# Editing a minibinder against the MADS-box protein AGL3

The starting design is a 66-residue minibinder modelled against isoform 2 of the Agamous-like MADS-box protein AGL3.

Target sequence: MGRGKVELKRIENKINRQVTFAKRRNGLLKKAYELSVLCDAEIALLIFSNRGKLYEFCSSPSGMARTVDKYRKHSYATMDPNQSAKDLQDKYQDYLKLKSRVEILQHSQRHLLGEELSEMDVNELEHLERQVDASLRQIRSTKARSMLDQLSDLKTKEEMLLETNRDLRRKVAIGIFYRKKLKPFVI

Starting binder: MEEEEEEGRFFSPDFDVPWDDVADEMPRAARRALRRNGGKKKRLFLFVAEEDDDDGKAKMQVFFSS

Predicted starting complex, target first:
Amino acid sequence: MGRGKVELKRIENKINRQVTFAKRRNGLLKKAYELSVLCDAEIALLIFSNRGKLYEFCSSPSGMARTVDKYRKHSYATMDPNQSAKDLQDKYQDYLKLKSRVEILQHSQRHLLGEELSEMDVNELEHLERQVDASLRQIRSTKARSMLDQLSDLKTKEEMLLETNRDLRRKVAIGIFYRKKLKPFVI
Amino acid sequence: MEEEEEEGRFFSPDFDVPWDDVADEMPRAARRALRRNGGKKKRLFLFVAEEDDDDGKAKMQVFFSS
């Protein structure tokens, strides 16, 4: 109880910090949206957590990449010795790369499940078909192996039962022999 | 298509801010940036908030461009 109680307290404190940050993050994102309406301007917001996560809002589609690029170019043009602008651009580019990789994997997953195929051209569909066919061959091989294992198990059980049956018949025969042999002596 | 590159201005309230104050500071920073630039309408604001290692604090930076 004591060890489990300590673990629960540590988890609870971590959860409380995460909830507080999430609440503040959402409030800030909401404020950025409100500013975009009030000021009639493009508003971009980047939030960096101390856990290395990045959250973004931009009032215009695809405007964040453009905005960060303008920020980077300004820093170079002014020969600013402050590395914050360069660090921001690097962090944002890493975030974009990871986000793109996740989106690609999510689309690939949907396609493998047979979803959203209408967005694919013939070449992409042929590639997907080969991929699914290879997976299907592997599935069929695994099934065949499982069936062969089940057959082997059943054959083993059959052999064991036949051996048990032979042993039991032998014991009955022995018992009949002793009964015939012993019963006359006892009378 | 050629993009017209515009000079950006960097305003940084380079200070630790309680998280609860960051949301209120965004409109104030936007207003200061507009006044500093002679009241011209700037169409782009970038706000950067970075969570400090100390719980309850953040560092905020503001960049704007036309």

The binder's fourth strand, Leu44 to Glu51, pairs through its backbone with the target strand running from Glu42 to Ser49. Binder Trp19, Val22, Met26 and Pro27 lie along a target helix bearing Phe21, Leu28 and Leu35, while binder Phe10 and Phe63 meet target Tyr71 and His74.

All structures and outcomes come from comparing predicted interfaces, and none is measured. Each variant is built on and compared with the reference, the best design so far.

## 1. L44N and F47Y

With L44N and F47Y, the variant ranks worse. In the reference, binder Leu44 rests against target Glu42 and Thr67, and binder Phe47 against target Leu35 and Ile43. Both edits add polarity that may be costly to bury, but the variant cannot be placed reliably, and their effects cannot be separated.

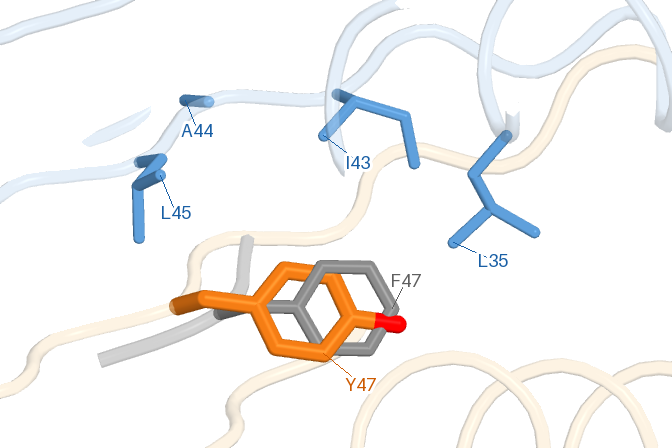
F47Y near target Leu35, Ile43, Ala44 and Leu45, with the old side chain gray, the new one orange and target residues blue. Each close-up shows one of several predicted models, with close polar atoms joined by dashes; only those that persist from model to model count as bonds in the text.

## 2. R43H and A49E

Combining R43H and A49E gives a worse rank. Binder His43 trades a backbone hydrogen bond with target Glu42 for other contacts with Glu42 and Lys70. Binder Glu49 reaches target Lys91, but loses alanine's backbone bonds to target Leu46 and Phe48. The binder shifts, and the new contacts apparently do not repay the disrupted strand pairing.

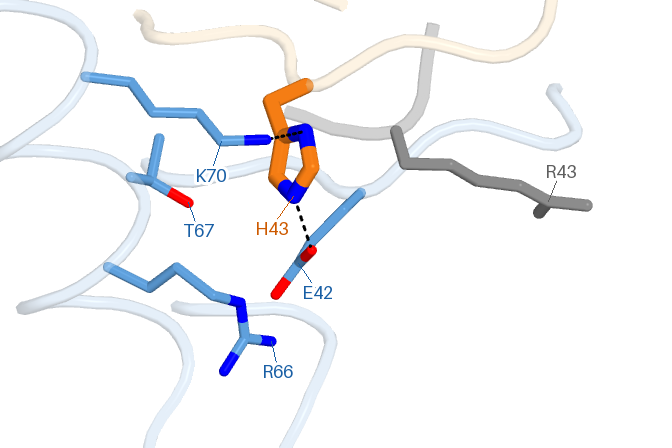
R43H near target Glu42 and Lys70, with the old binder laid onto the new pose.

## 3. W19F, F45L and E51D

The variant carrying W19F, F45L and E51D ranks far worse. In the reference, binder Trp19 covers target Phe21, Arg24 and Leu28, binder Phe45 meets target Ala41 and Ile43, and binder Glu51 bonds to target Phe48 and Asn50. All three side chains shrink, and no dependable pose remains to show which matters.

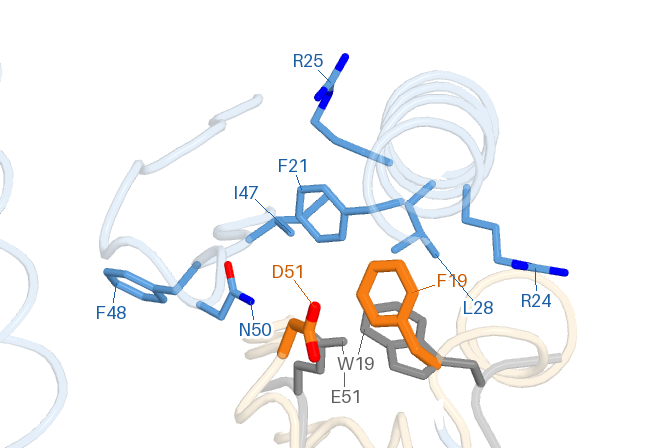
E51D and W19F near target Phe21, Arg24, Leu28 and Asn50.

## 4. F45R, E50L and E51D

F45R, E50L and E51D together also rank far worse, leaving the binder's placement uncertain. Arginine brings charge to a position facing target Ala41 and Ile43, and leucine cannot keep binder Glu50's salt bridge to target Lys91. E51D recurs from the previous variant, which makes it a suspect without isolating it.

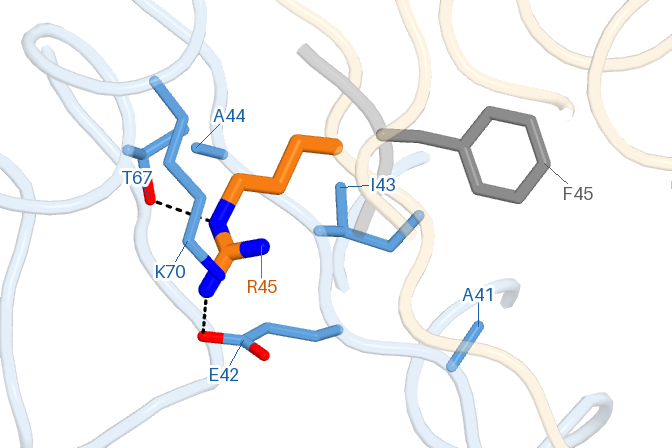
F45R near target Ala41, Glu42 and Ile43.

## 5. E5Q and D53E

E5Q with D53E ranks about level with the reference. Binder position 5 has no lasting target contact, and loop position 53 only grazes target Asn50 with either acid. Conservative edits at the margins seem to matter little.

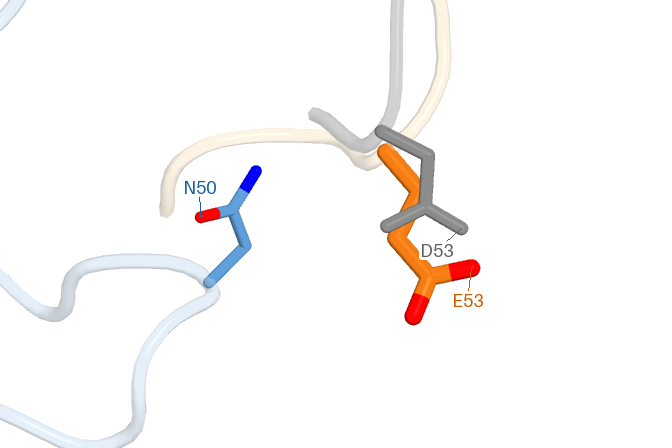
D53E beside target Asn50.

## 6. F47L

On its own, F47L ranks far worse. Binder Phe47 sits against target Leu35 and Ile43 while its backbone pairs with target Ala44 and Leu46. Leucine is also hydrophobic, yet yields no credible pose, suggesting that the ring's size and flat shape matter.

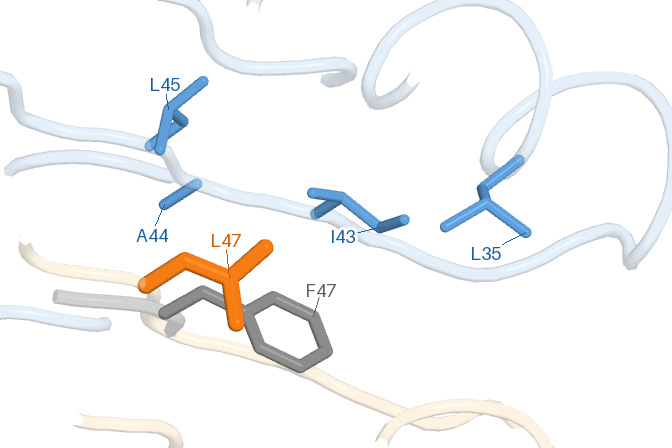
F47L near target Leu35, Ile43 and Leu45.

## 7. F47W, A49E and F63N

A worse rank follows from F47W, A49E and F63N. Tryptophan may crowd the space beside target Ile43, glutamate adds charge to the paired strand, and asparagine removes binder Phe63's ring from target Lys70, Tyr71 and His74. The pose is too uncertain to test these explanations.

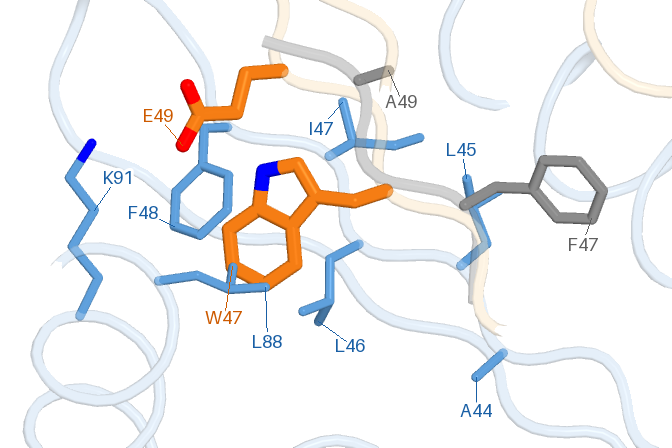
F47W and A49E near target Leu45, Phe48 and Lys91, with the variant laid onto the earlier design's pose.

## 8. E6Q and R43Y

The pair E6Q and R43Y ranks worse. Binder position 6 stays clear of the target, Tyr43 keeps the backbone bond to target Glu42, and binder Trp19 gains contact with target Ile47. These contacts do not explain the decline.

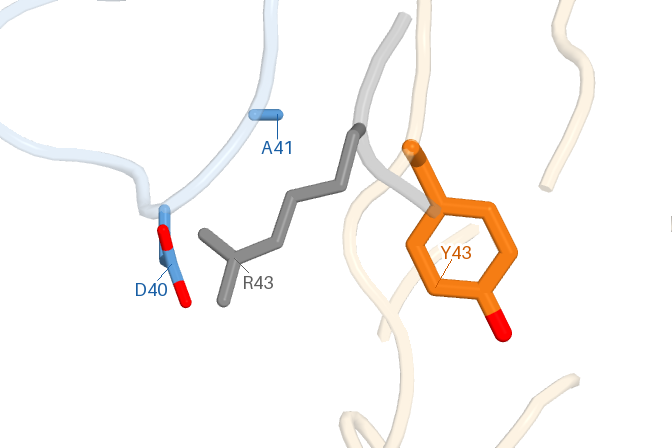
R43Y near target Asp40 and Ala41.

## 9. P27E

P27E ranks better and becomes the reference. Like the proline, binder Glu27 touches target Leu35, but it adds a salt bridge to target Lys31. Binder Lys42 also gains one with target Asp40, although binder Glu50 loses its bridge to target Lys91. The new charge pairing probably helps, and removing proline may also steady the binder's helix.

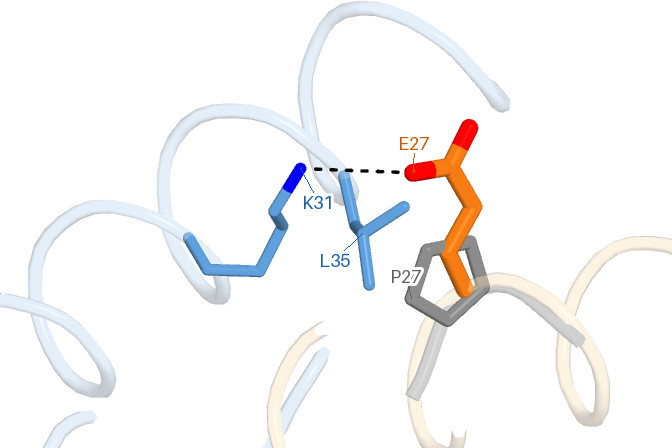
P27E beside target Lys31 and Leu35.

## 10. E27K, V48A and F63I

Together, E27K, V48A and F63I rank far worse. Binder Lys27 loses the bridge to target Lys31, whose charge it now shares. Binder Ala48 keeps contact with target Leu88 but loses Phe48, and binder Ile63 keeps target Tyr71 but loses His74. Each loss could contribute.

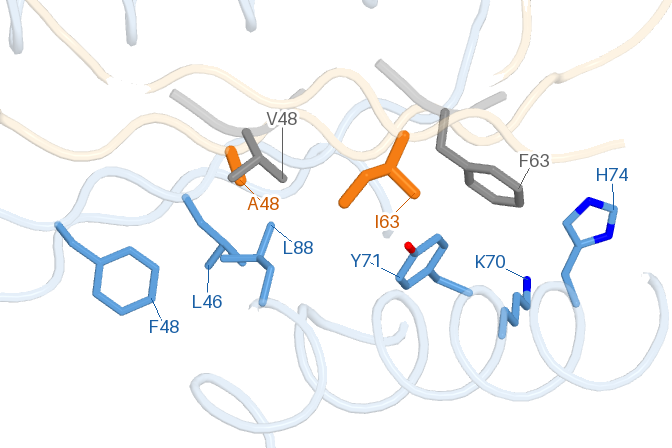
V48A and F63I near target Phe48, Tyr71, His74 and Leu88.

## 11. E51A

The single edit E51A ranks worse. Binder Ala51 retains contact with target Phe21 and the backbone bond to target Phe48, but gives up contact with target Ser49 and Asn50, including a hydrogen bond to the latter's backbone. Glutamate's reach and polar tip therefore appear useful.

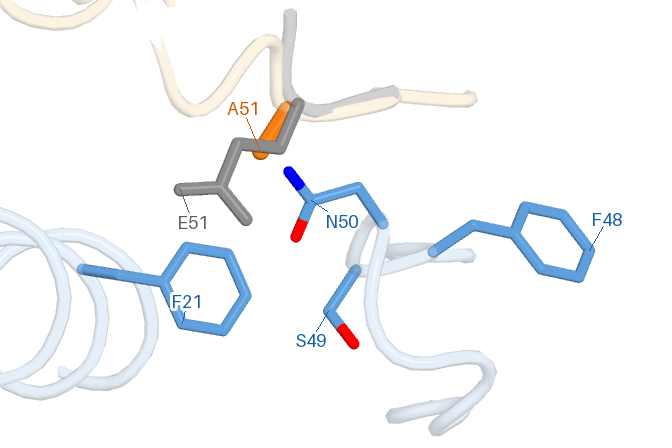
E51A near target Phe21, Ser49 and Asn50.

## 12. F10W

F10W leaves the rank essentially unchanged and is not carried forward. In the current reference, binder Phe10 touches target Tyr71, and tryptophan extends this to Lys70 and His74. The broader contact brings no evident advantage.

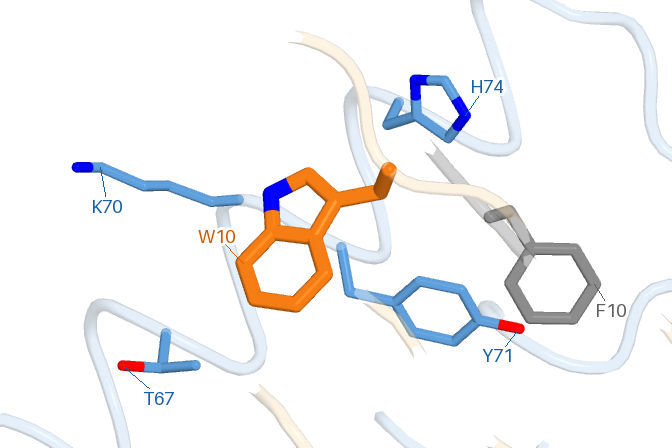
F10W near target Lys70, Tyr71 and His74, with the old binder laid onto the new pose.

## 13. F47G and E50R

With F47G and E50R, the rank is far worse and no trustworthy pose emerges. Glycine removes the binder's ring from target Ile43 and may loosen the paired strand. Arginine replaces a glutamate lying against target Phe48 and could repel nearby target Lys91.

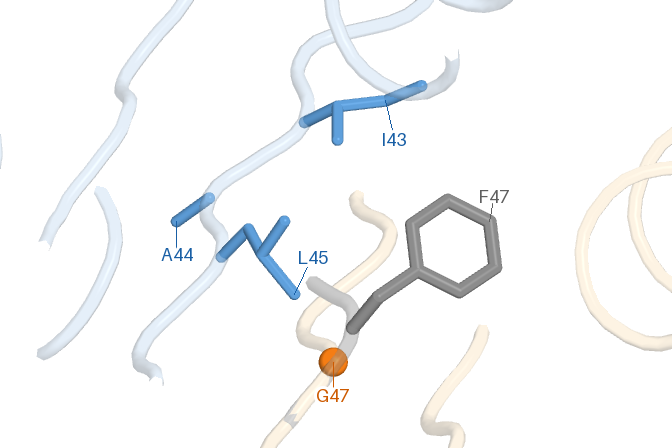
F47G near target Ile43, Ala44 and Leu45.

## 14. E50K, E51I and S65L

This variant, with E50K, E51I and S65L, ranks worse. Binder Lys50 only brushes target Phe48, and binder Leu65 touches target Lys70 without serine's hydrogen bond. Binder Ile51 gains contact with target Ile47 and backbone pairing with Asn50, but lacks glutamate's polar tip. Binder Lys42 also loses its bridge to target Asp40. The lost polar contacts may outweigh the gains.

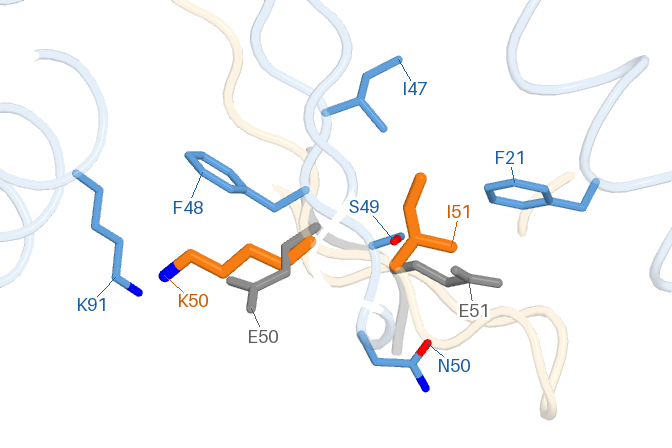
E51I and E50K near target Phe21, Phe48, Asn50 and Lys91.

## 15. R36L and R43P

R36L plus R43P ranks better, and both edits enter the reference. Binder position 36 has no persistent target contact before or after. Binder Pro43 keeps the backbone bond to target Glu42 and adds contact with Ala41, while binder Glu50 regains its bridge to target Lys91. Proline may stiffen the loop entering the paired strand, though neither edit is tested alone.

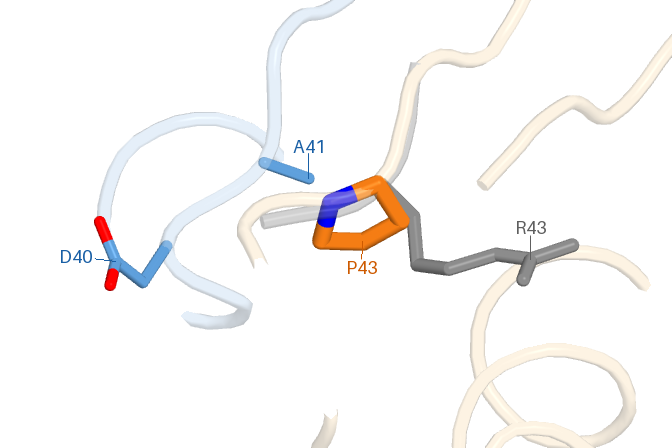
R43P beside target Asp40 and Ala41.

## 16. D20N, P43F and E51V

D20N, P43F and E51V produce a variant that ranks worse. Binder Asn20 reduces a salt bridge with target Arg24 to a hydrogen bond, and binder Phe43 loses proline's contact with target Ala41. Binder Val51, like isoleucine, reaches target Ile47 but offers no polar side chain. Any of these may outweigh a new bridge from binder Asp54 to target Arg17.

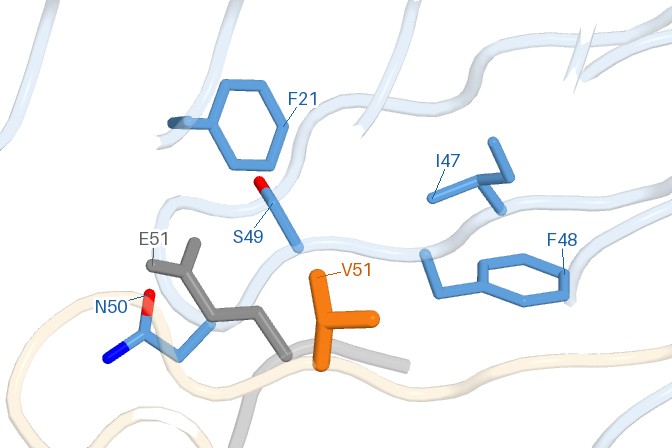
E51V near target Phe21, Ile47, Ser49 and Asn50.

## 17. D14E, W19F and F45L

The combination of D14E, W19F and F45L ranks better and is kept. Binder position 14 loses its faint contact with target Asn82 and Ser84. Binder Phe19 still covers target Phe21 and Arg24, and exchanges Ile47 for Leu28. Binder Leu45 loses target Ala41 but keeps Ile43 and the strand pairing, while binder Glu51 gains a salt bridge to target Arg17.

No edit can take sole credit. W19F and F45L also appear in variant 3, so its decline may stem from E51D, although the backgrounds differ.

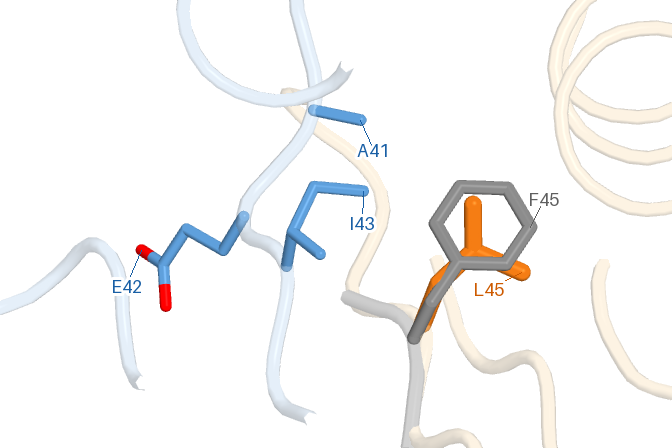
F45L near target Ala41, Glu42 and Ile43.

## What the predictions favor

The best design is variant 17, which carries D14E, W19F, P27E, R36L, R43P and F45L. It ranks far better than the start, and its interface is predicted with confidence.

Final binder: MEEEEEEGRFFSPEFDVPFDDVADEMERAARRALRLNGGKKKPLLLFVAEEDDDDGKAKMQVFFSS

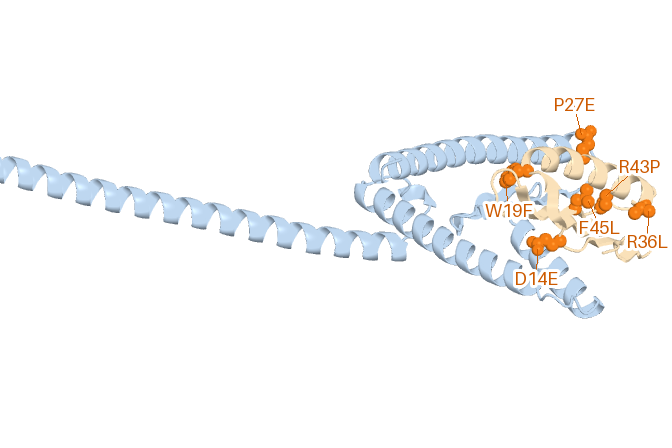
The final complex, with the target pale blue, the binder pale orange and side chains that differ from the start as orange spheres.

The predictions favor a binder strand paired with target Glu42 to Phe48. It has hydrophobic side chains at binder positions 44 to 48 and alanine at 49, and is entered through Pro43. Binder Phe47, against target Ile43, has the clearest support, since every variant replacing it ranks worse or far worse.

Beside the strand, binder Phe19, Val22 and Met26 cover the target helix from Phe21 to Leu35, and binder Phe63 meets target Tyr71 and His74. Acidic side chains suit the surrounding positive charges: binder Asp20 pairs with target Arg24, Glu27 with Lys31, Glu50 with Lys91 and Glu51 with Arg17. Of these, positions 27 and 51 have single-edit support, and 51 appears to need both length and polarity.

The predictions argue against replacing binder Phe47 or Glu51. From combined edits, they more tentatively discourage positive charge at binder positions 27 and 50, glutamate at 49, aromatic residues at 43 and smaller side chains at 48 and 63.